Side-chain substitutions in a nanobody against a DUF1905 protein

The target is a bacterial DUF1905 domain-containing protein.

Target sequence: MSDHVFHAQVWEHSPDEPGSRHFLTLPADVAEDVAFEAGPRGGFGSVRVEVTVGRSTWRTSLFPDSKAGTFVLPMKKPVRLANDLHAGDTCEVRLTLVGS

Starting nanobody, numbered sequentially along the chain: EVQLLESGGGLVQPGGSLRLSCAASGFTDDYAAESWVRQAPGKGPEWVSGILVVLGIPYYARSVKGRFTISRDNSKNTLYLQMNSLRAEDTAVYYCARTTADKPGGYGWGGFDYRGQGTLVTVSS

Backbone model:
């Protein structure tokens, strides 16, 4: 099991719409390593992970973004509030794949 | 209570078209992906197409690319599959399925946390 440690910027999808959502985008090299470690994936190709950002550790799924050649990681409100993170902020992310 | 309900299946001739619908209700996690998965008699499930719910990015299996179009109307929480140029090998029960980011330990059929009851598509002369 490999830890993946990187920095990423929080971004917001459709900030002018109700229910806007926040994400991180994995750097391309990290995304390649994650895809290789996950191996063949059924269905949509999502990868289940355990993520640590600041004081929060939680489980979520990475969703593929094939046009960008990477994954997006949901940044839900409880995590953002706990770590005072807003769109435009950069944070350190540690993640490991879950499924072993 | 969460629910996925497929509709729009039926009998169609080769070369024909159908549009499937999947109404989603009860989900509170918009950080999700929804897919169409089909299962022909005596076969395992085959992923057909998927879409990121919030971002709207579509994906297709090689066998249906160019013939099928996935879309989602987020105001109605309804997933669609427009199937054109249908072939006999497209005959199957079509399920909509959902992978949610927040459901702990949710392993499902083809990696999905939820699926509907399915709608039958028969392509025959």
């Amino acid at each position: 099991m490999s830890d993946h440690v990187f920095h990423a910027q929080v971004w917001e999808h459709s900030p002018d719409e109700p229910g806007s959502r926040h994400f991180l985008t994995l750097p391309a090299d990290v995304a390649e390593d994650v895809a290789f470690e996950a191996g063949p994936r059924g269905g949509f190709g999502s990868v289940r992970v355990e993520v640590t950002v600041g004081r929060s550790t939680w489980r979520t799924s990475l969703f593929p973004d094939s046009k960008a050649g990477t994954f997006v990681l949901p940044m839900k409100k409880p995590v953002r509030l706990a770590n005072d993170l807003h769109a435009g902020d950069t944070c350190e992310v540690r993640l490991t794949l879950v499924g072993s | 209570e969460v629910q996925l309900l497929e509709s729009g299946g039926g009998l169609v001739q080769p070369g024909g078209s159908l549009r499937l619908s999947c109404a989603a209700s009860g989900f509170t996690d918009d950080y999700a992906a929804e897919s169409w998965v089909r299962q022909a008699p005596g076969k395992g499930p085959e992923w057909v197409s998927g879409i990121l719910v919030v971002l709207g990015i579509p994906y297709y299996a090689r066998s249906v690319k160019g013939r099928f179009t996935i879309s989602r109307d987020n105001s109605k929480n309804t997933l669609y599959l427009q199937m054109n140029s249908l072939r006999a090998e497209d005959t199957a029960v079509y399920y909509c399925a959902r992978t949610t980011a927040d459901k702990p330990g949710g392993y499902g059929w083809g990696g999905f946390d939820y699926r509907g009851q399915g709608t039958l598509v028969t392509v025959s002369s």

Every structure and binding outcome here comes from computation rather than experiment.

Variant 1. L52→N + G106→D seems to hurt predicted binding badly relative to the starting design, which remains the current lead. In the binder, L52 of CDR2 rests against target F63, while G106 of CDR3 has no stable partner. The variant cannot be placed reliably, so its contacts are unknown. A polar amide may suit the aromatic ring poorly, but the added charge could also be responsible.

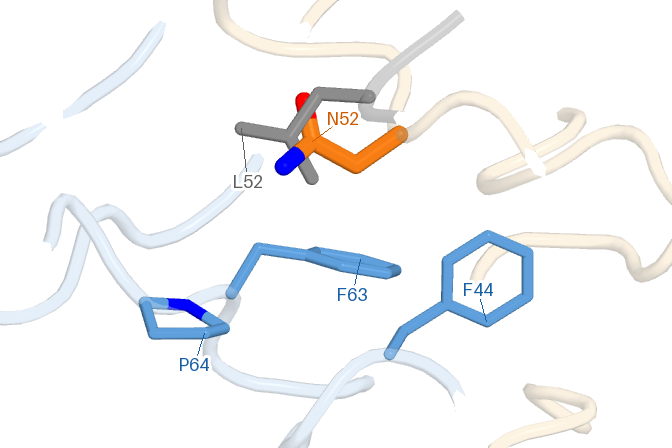
L52→N near target F44, F63 and P64, with the old side chain gray, the new one orange and target residues blue. These views use one predicted model apiece and draw its polar contacts as dashes; the discussion ignores those that don't recur across predictions.

Variant 2. Y31→P + L55→S is predicted to make a far looser binder than the current lead. Binder Y31, in CDR1, lies against target R21, F23, P74 and K76 and hydrogen-bonds to the H22 backbone. Binder L55, in CDR2, meets target W11, H13 and F23. No dependable pose emerges, but shrinking both side chains plausibly removes much nonpolar contact, and proline may also distort CDR1.

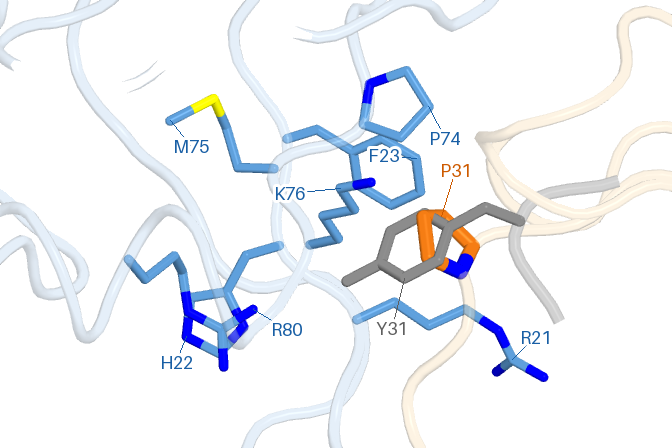
Y31→P among target R21, H22, F23, P74 and K76.

Variant 3. With Y31→T + G106→E, the binder is expected to bind about as before, and the pair is not kept. The pose shifts: T31 makes only a backbone hydrogen bond to target R21, and binder D30 and D102 lose their salt bridges to target R21 and K76. Meanwhile, E106 reaches target G43 and F44 and hydrogen-bonds to S46, which may offset those losses.

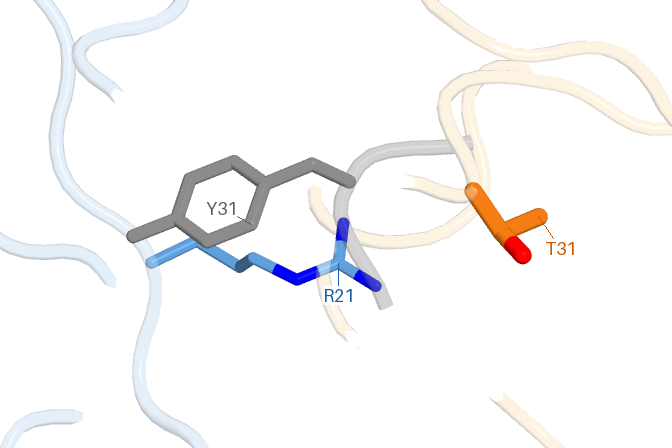
Y31→T beside target R21, with the old binder superimposed on the new pose.

Variant 4. The computed verdict on G105→V is beneficial, and this variant becomes the current lead. Glycine at this CDR3 position has no lasting contact, whereas valine leans against target F44. The gain may come from covering the aromatic ring, or from restraining the loop by replacing a flexible glycine.

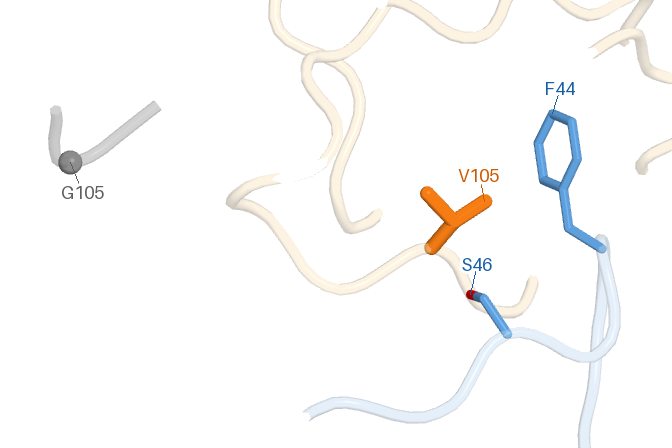
G105→V near target F44 and S46, with the old binder superimposed on the new pose.

Variant 5. G50→A + I51→N appears to hurt predicted binding severely and is dropped. Both original CDR2 residues graze target F44. Afterwards A50 sits against that ring and N51 has no persistent contact, changes that do not explain so large a loss. Isoleucine here commonly faces the nanobody core, so asparagine may undermine the support for CDR2.

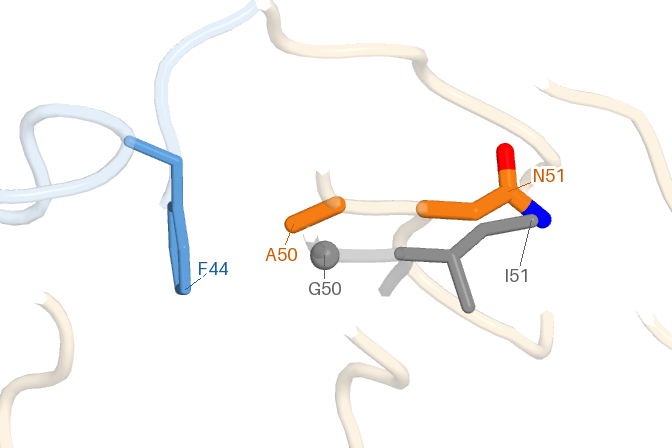
G50→A + I51→N beside target F44.

Variant 6. T100→S + A101→V is predicted to make a far tighter binder, and both CDR3 substitutions join the current lead. Binder A101 already touches target F63 and pairs backbone to backbone with S61. V101 keeps these contacts, reaches target P74 and hydrogen-bonds through its backbone to T60. Nearby, binder Y31, D102 and V105 gain contacts with target M75, T60 and F63, respectively. S100 only brushes target K76, where T100 had no stable contact. Valine plausibly fills a nonpolar hollow better, although neither substitution is tested alone.

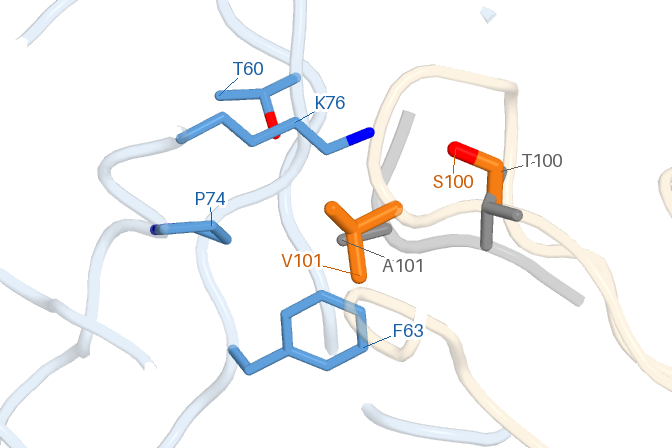
T100→S + A101→V with target T60, F63, P74 and K76.

Variant 7. With D29→Y + I57→V, the binder is expected to bind much less readily, so the current lead stands. In that lead, D29 of CDR1 forms a salt bridge with target K76, which neutral Y29 replaces with a glancing contact to R21. In CDR2, I57 lies against target D65, whereas the shorter V57 only skims P64. Lost charge pairing, lost reach or both may be responsible.

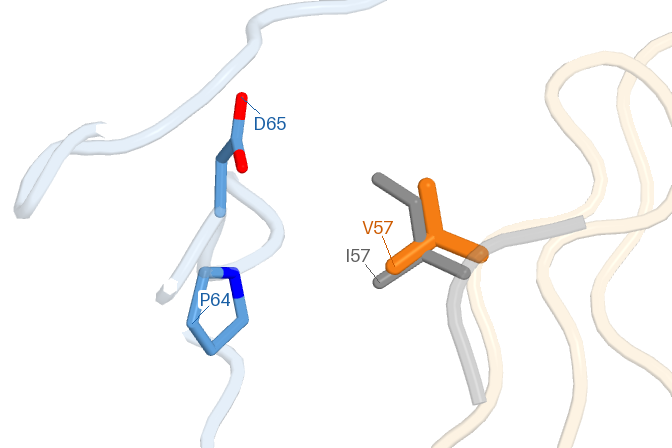
I57→V near target P64 and D65.

Variant 8. Y31→F + D102→N is computed to be detrimental and is set aside. F31 stays against target R21, F23 and P74 but, lacking a hydroxyl, loses the hydrogen bonds to the H22 and M75 backbones. In CDR3, N102 still touches target K76 but gives up the salt bridge to it and the hydrogen bonds to R48 and T60. Preserving shape without these polar interactions appears insufficient.

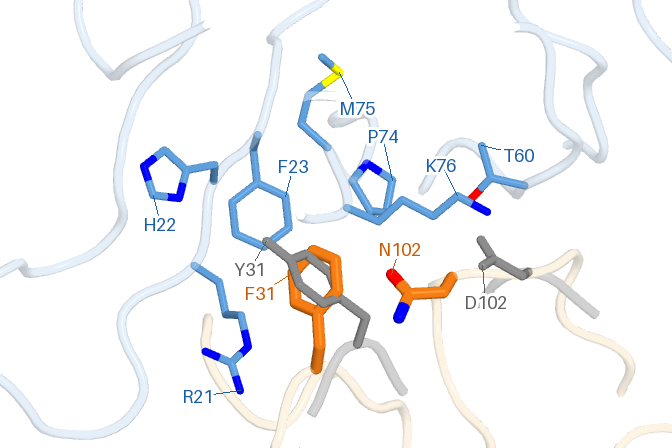
Y31→F + D102→N among target R21, H22, F23, T60, P74, M75 and K76.

Variant 9. Y107→S seems not to matter for predicted binding, and the current lead keeps tyrosine. This CDR3 ring lies over target G42 and G43, while serine finds no regular partner. Covering these loop glycines apparently contributes little.

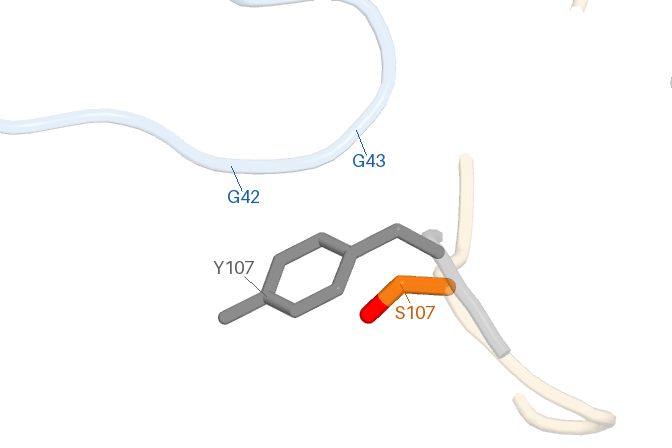
Y107→S beside target G42 and G43.

Variant 10. V105→S is predicted to leave the binder neither tighter nor looser, so valine stays. Its contacts with target F44 and F63 give way to a light touch on S46, and binder V101 gains a backbone hydrogen bond to target S61. That bond may compensate, or the benefit in variant 4 may owe more to replacing glycine than to nonpolar contact.

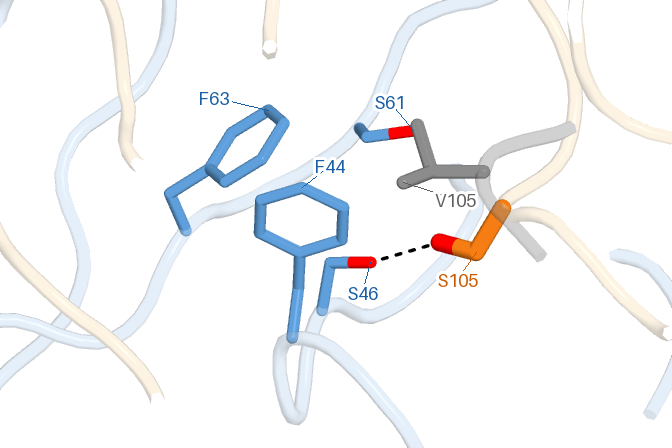
V105→S near target F44, S46, S61 and F63.

Variant 11. With Y31→N + I51→N, the modelled binder engages the target much less readily, and neither substitution is kept. N31 hydrogen-bonds to target R21 but loses the tyrosine's broad packing and its bonds to the target backbone. The salt bridge from binder D29 to target K76 also goes. N51 grazes target F44 just as isoleucine does, so any harm there is probably structural.

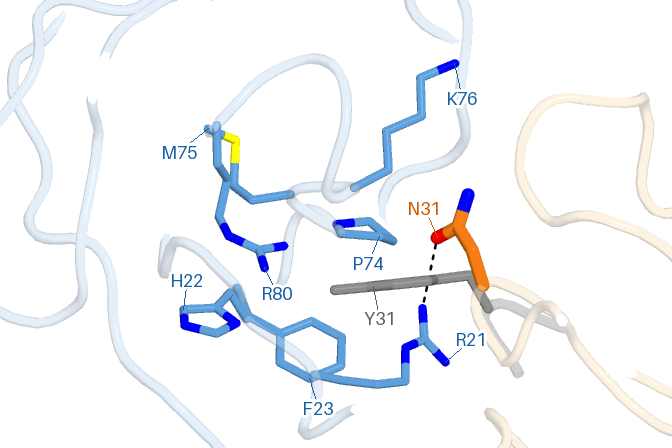
Y31→N among target R21, H22, F23, P74, M75 and K76.

Variant 12. The computed verdict on Y59→H + V101→K is strongly detrimental, leaving the current lead unchanged. In CDR2, H59 reproduces the tyrosine's contacts with target F44 and P64, including the hydrogen bond to the P64 backbone. K101 loses the valine's hold on target T60, S61, F63 and P74. This suggests that a long, charged side chain fits that site poorly, though a cost from histidine cannot be excluded.

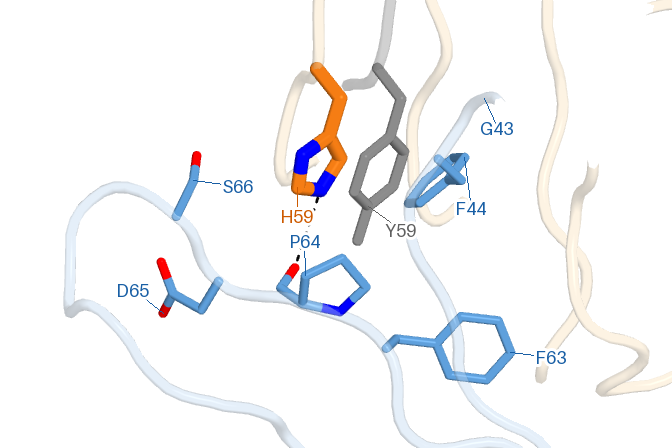
Y59→H near target F44, F63, P64 and D65.

Variant 13. L55→Y seems to hurt predicted binding, so leucine stays. Tyrosine meets the same target residues, W11, H13, F23 and V72, and adds a hydrogen bond to D65. However, binder Y31 loses contact with target F23, and binder V54 no longer packs against target H13. The larger ring may crowd its neighbours at a cost exceeding the new bond's value.

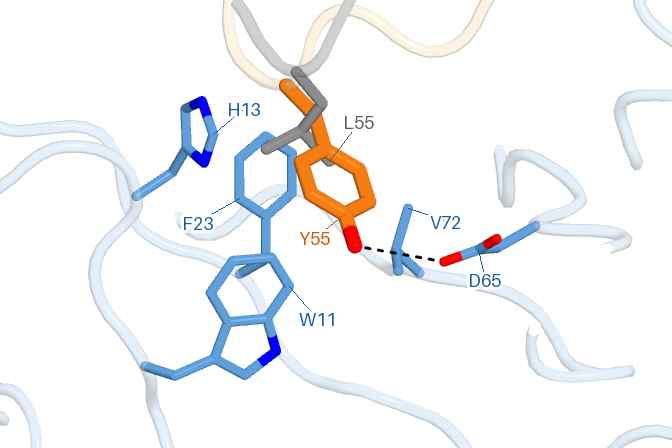
L55→Y with target W11, H13, F23, D65 and V72.

Variant 14. L55→F + P104→N is expected to make a looser binder and is not adopted. F55 keeps the leucine's partners, but binder Y31 and V54 lose the same packing as in variant 13, again suggesting that a ring is too bulky. In CDR3, P104 rests on target R48 while N104 scarcely reaches it, which may add to the loss.

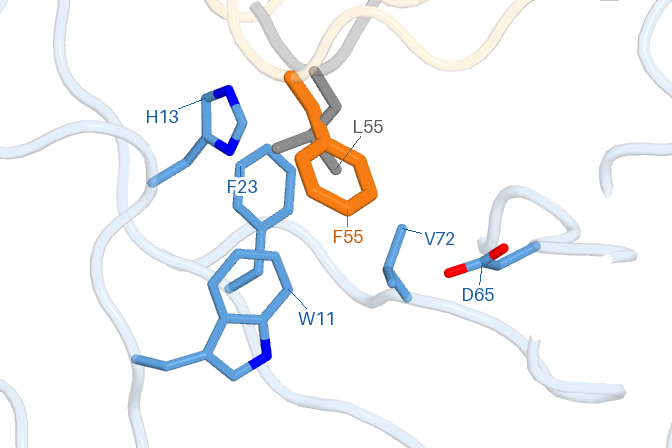
L55→F with target W11, H13, F23, D65 and V72.

Variant 15. With V54→A + D113→E, the binder is predicted to bind more readily and becomes the current lead. In CDR2, A54 keeps the valine's contacts with target R21 and F23 but releases H13. Binder L52 now reaches target F23, while binder D29 loses its salt bridge to target K76. Neither acid at CDR3 position 113 has a stable target contact. The smaller alanine may let CDR2 settle closer, but the two effects cannot be separated.

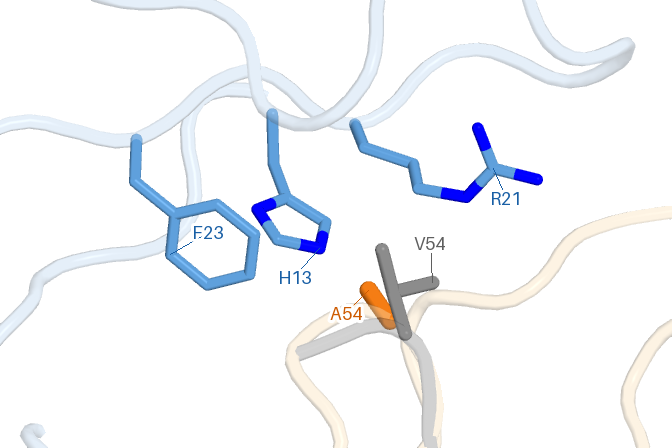
V54→A beside target H13, R21 and F23.

Variant 16. L52→Y + V101→I is computed to be detrimental and is discarded. Like their predecessors, Y52 meets target F23 and F63, and I101 meets target F63 and P74. Although binder D29 regains its salt bridge, binder Y31 loses its hydrogen bond to target M75, and binder A54 and D102 lose packing against target F23 and K76, respectively. Extra bulk may displace neighbours from an already filled surface.

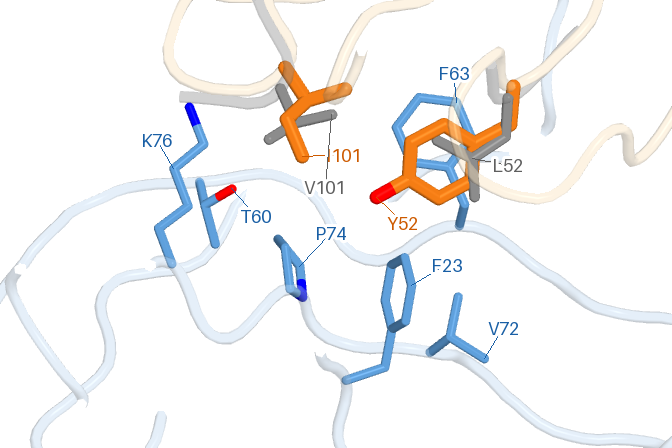
L52→Y + V101→I among target F23, T60, F63, V72, P74 and K76.

The best design overall is variant 15, which carries V54→A + T100→S + A101→V + G105→V + D113→E. Its interface is modelled with confidence, and its predicted binding ranks far above that of the start.

Final sequence: EVQLLESGGGLVQPGGSLRLSCAASGFTDDYAAESWVRQAPGKGPEWVSGILVALGIPYYARSVKGRFTISRDNSKNTLYLQMNSLRAEDTAVYYCARTSVDKPVGYGWGGFEYRGQGTLVTVSS

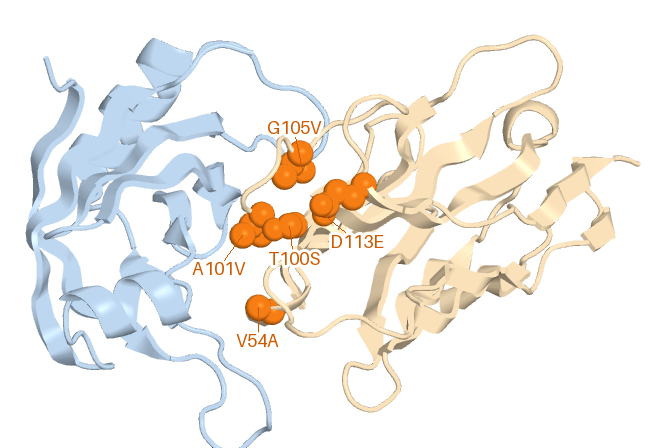
The final complex, with the target pale blue, the binder pale orange and side chains that differ from the start as orange spheres.

Against this target, the predictions favor compact aliphatic side chains on an aromatic-rich surface: binder V101 against target F63 and P74, binder L52 against target F23 and F63, and binder L55 against target W11, H13, F23 and V72. Alanine suffices at binder position 54. At 105, valine ranks above glycine, and serine serves about as well as valine.

Around these positions, the favored design combines packing with polar bonds. Binder Y31 and Y59 lay their rings on the target and hydrogen-bond to its backbone, while binder D102 pairs with target K76. Replacing Y31 breaks even only alongside G106→E in a shifted pose, whereas the ring of binder Y107 appears dispensable.

The predictions disfavor aromatic rings at binder position 55. From paired substitutions, and so with less certainty, they also disfavor lysine at 101, asparagine at 51 or 52, enlarging 52 and 101 together, and shortening I57 while replacing D29. They favor side chains that fill their own sites while leaving neighbouring contacts in place.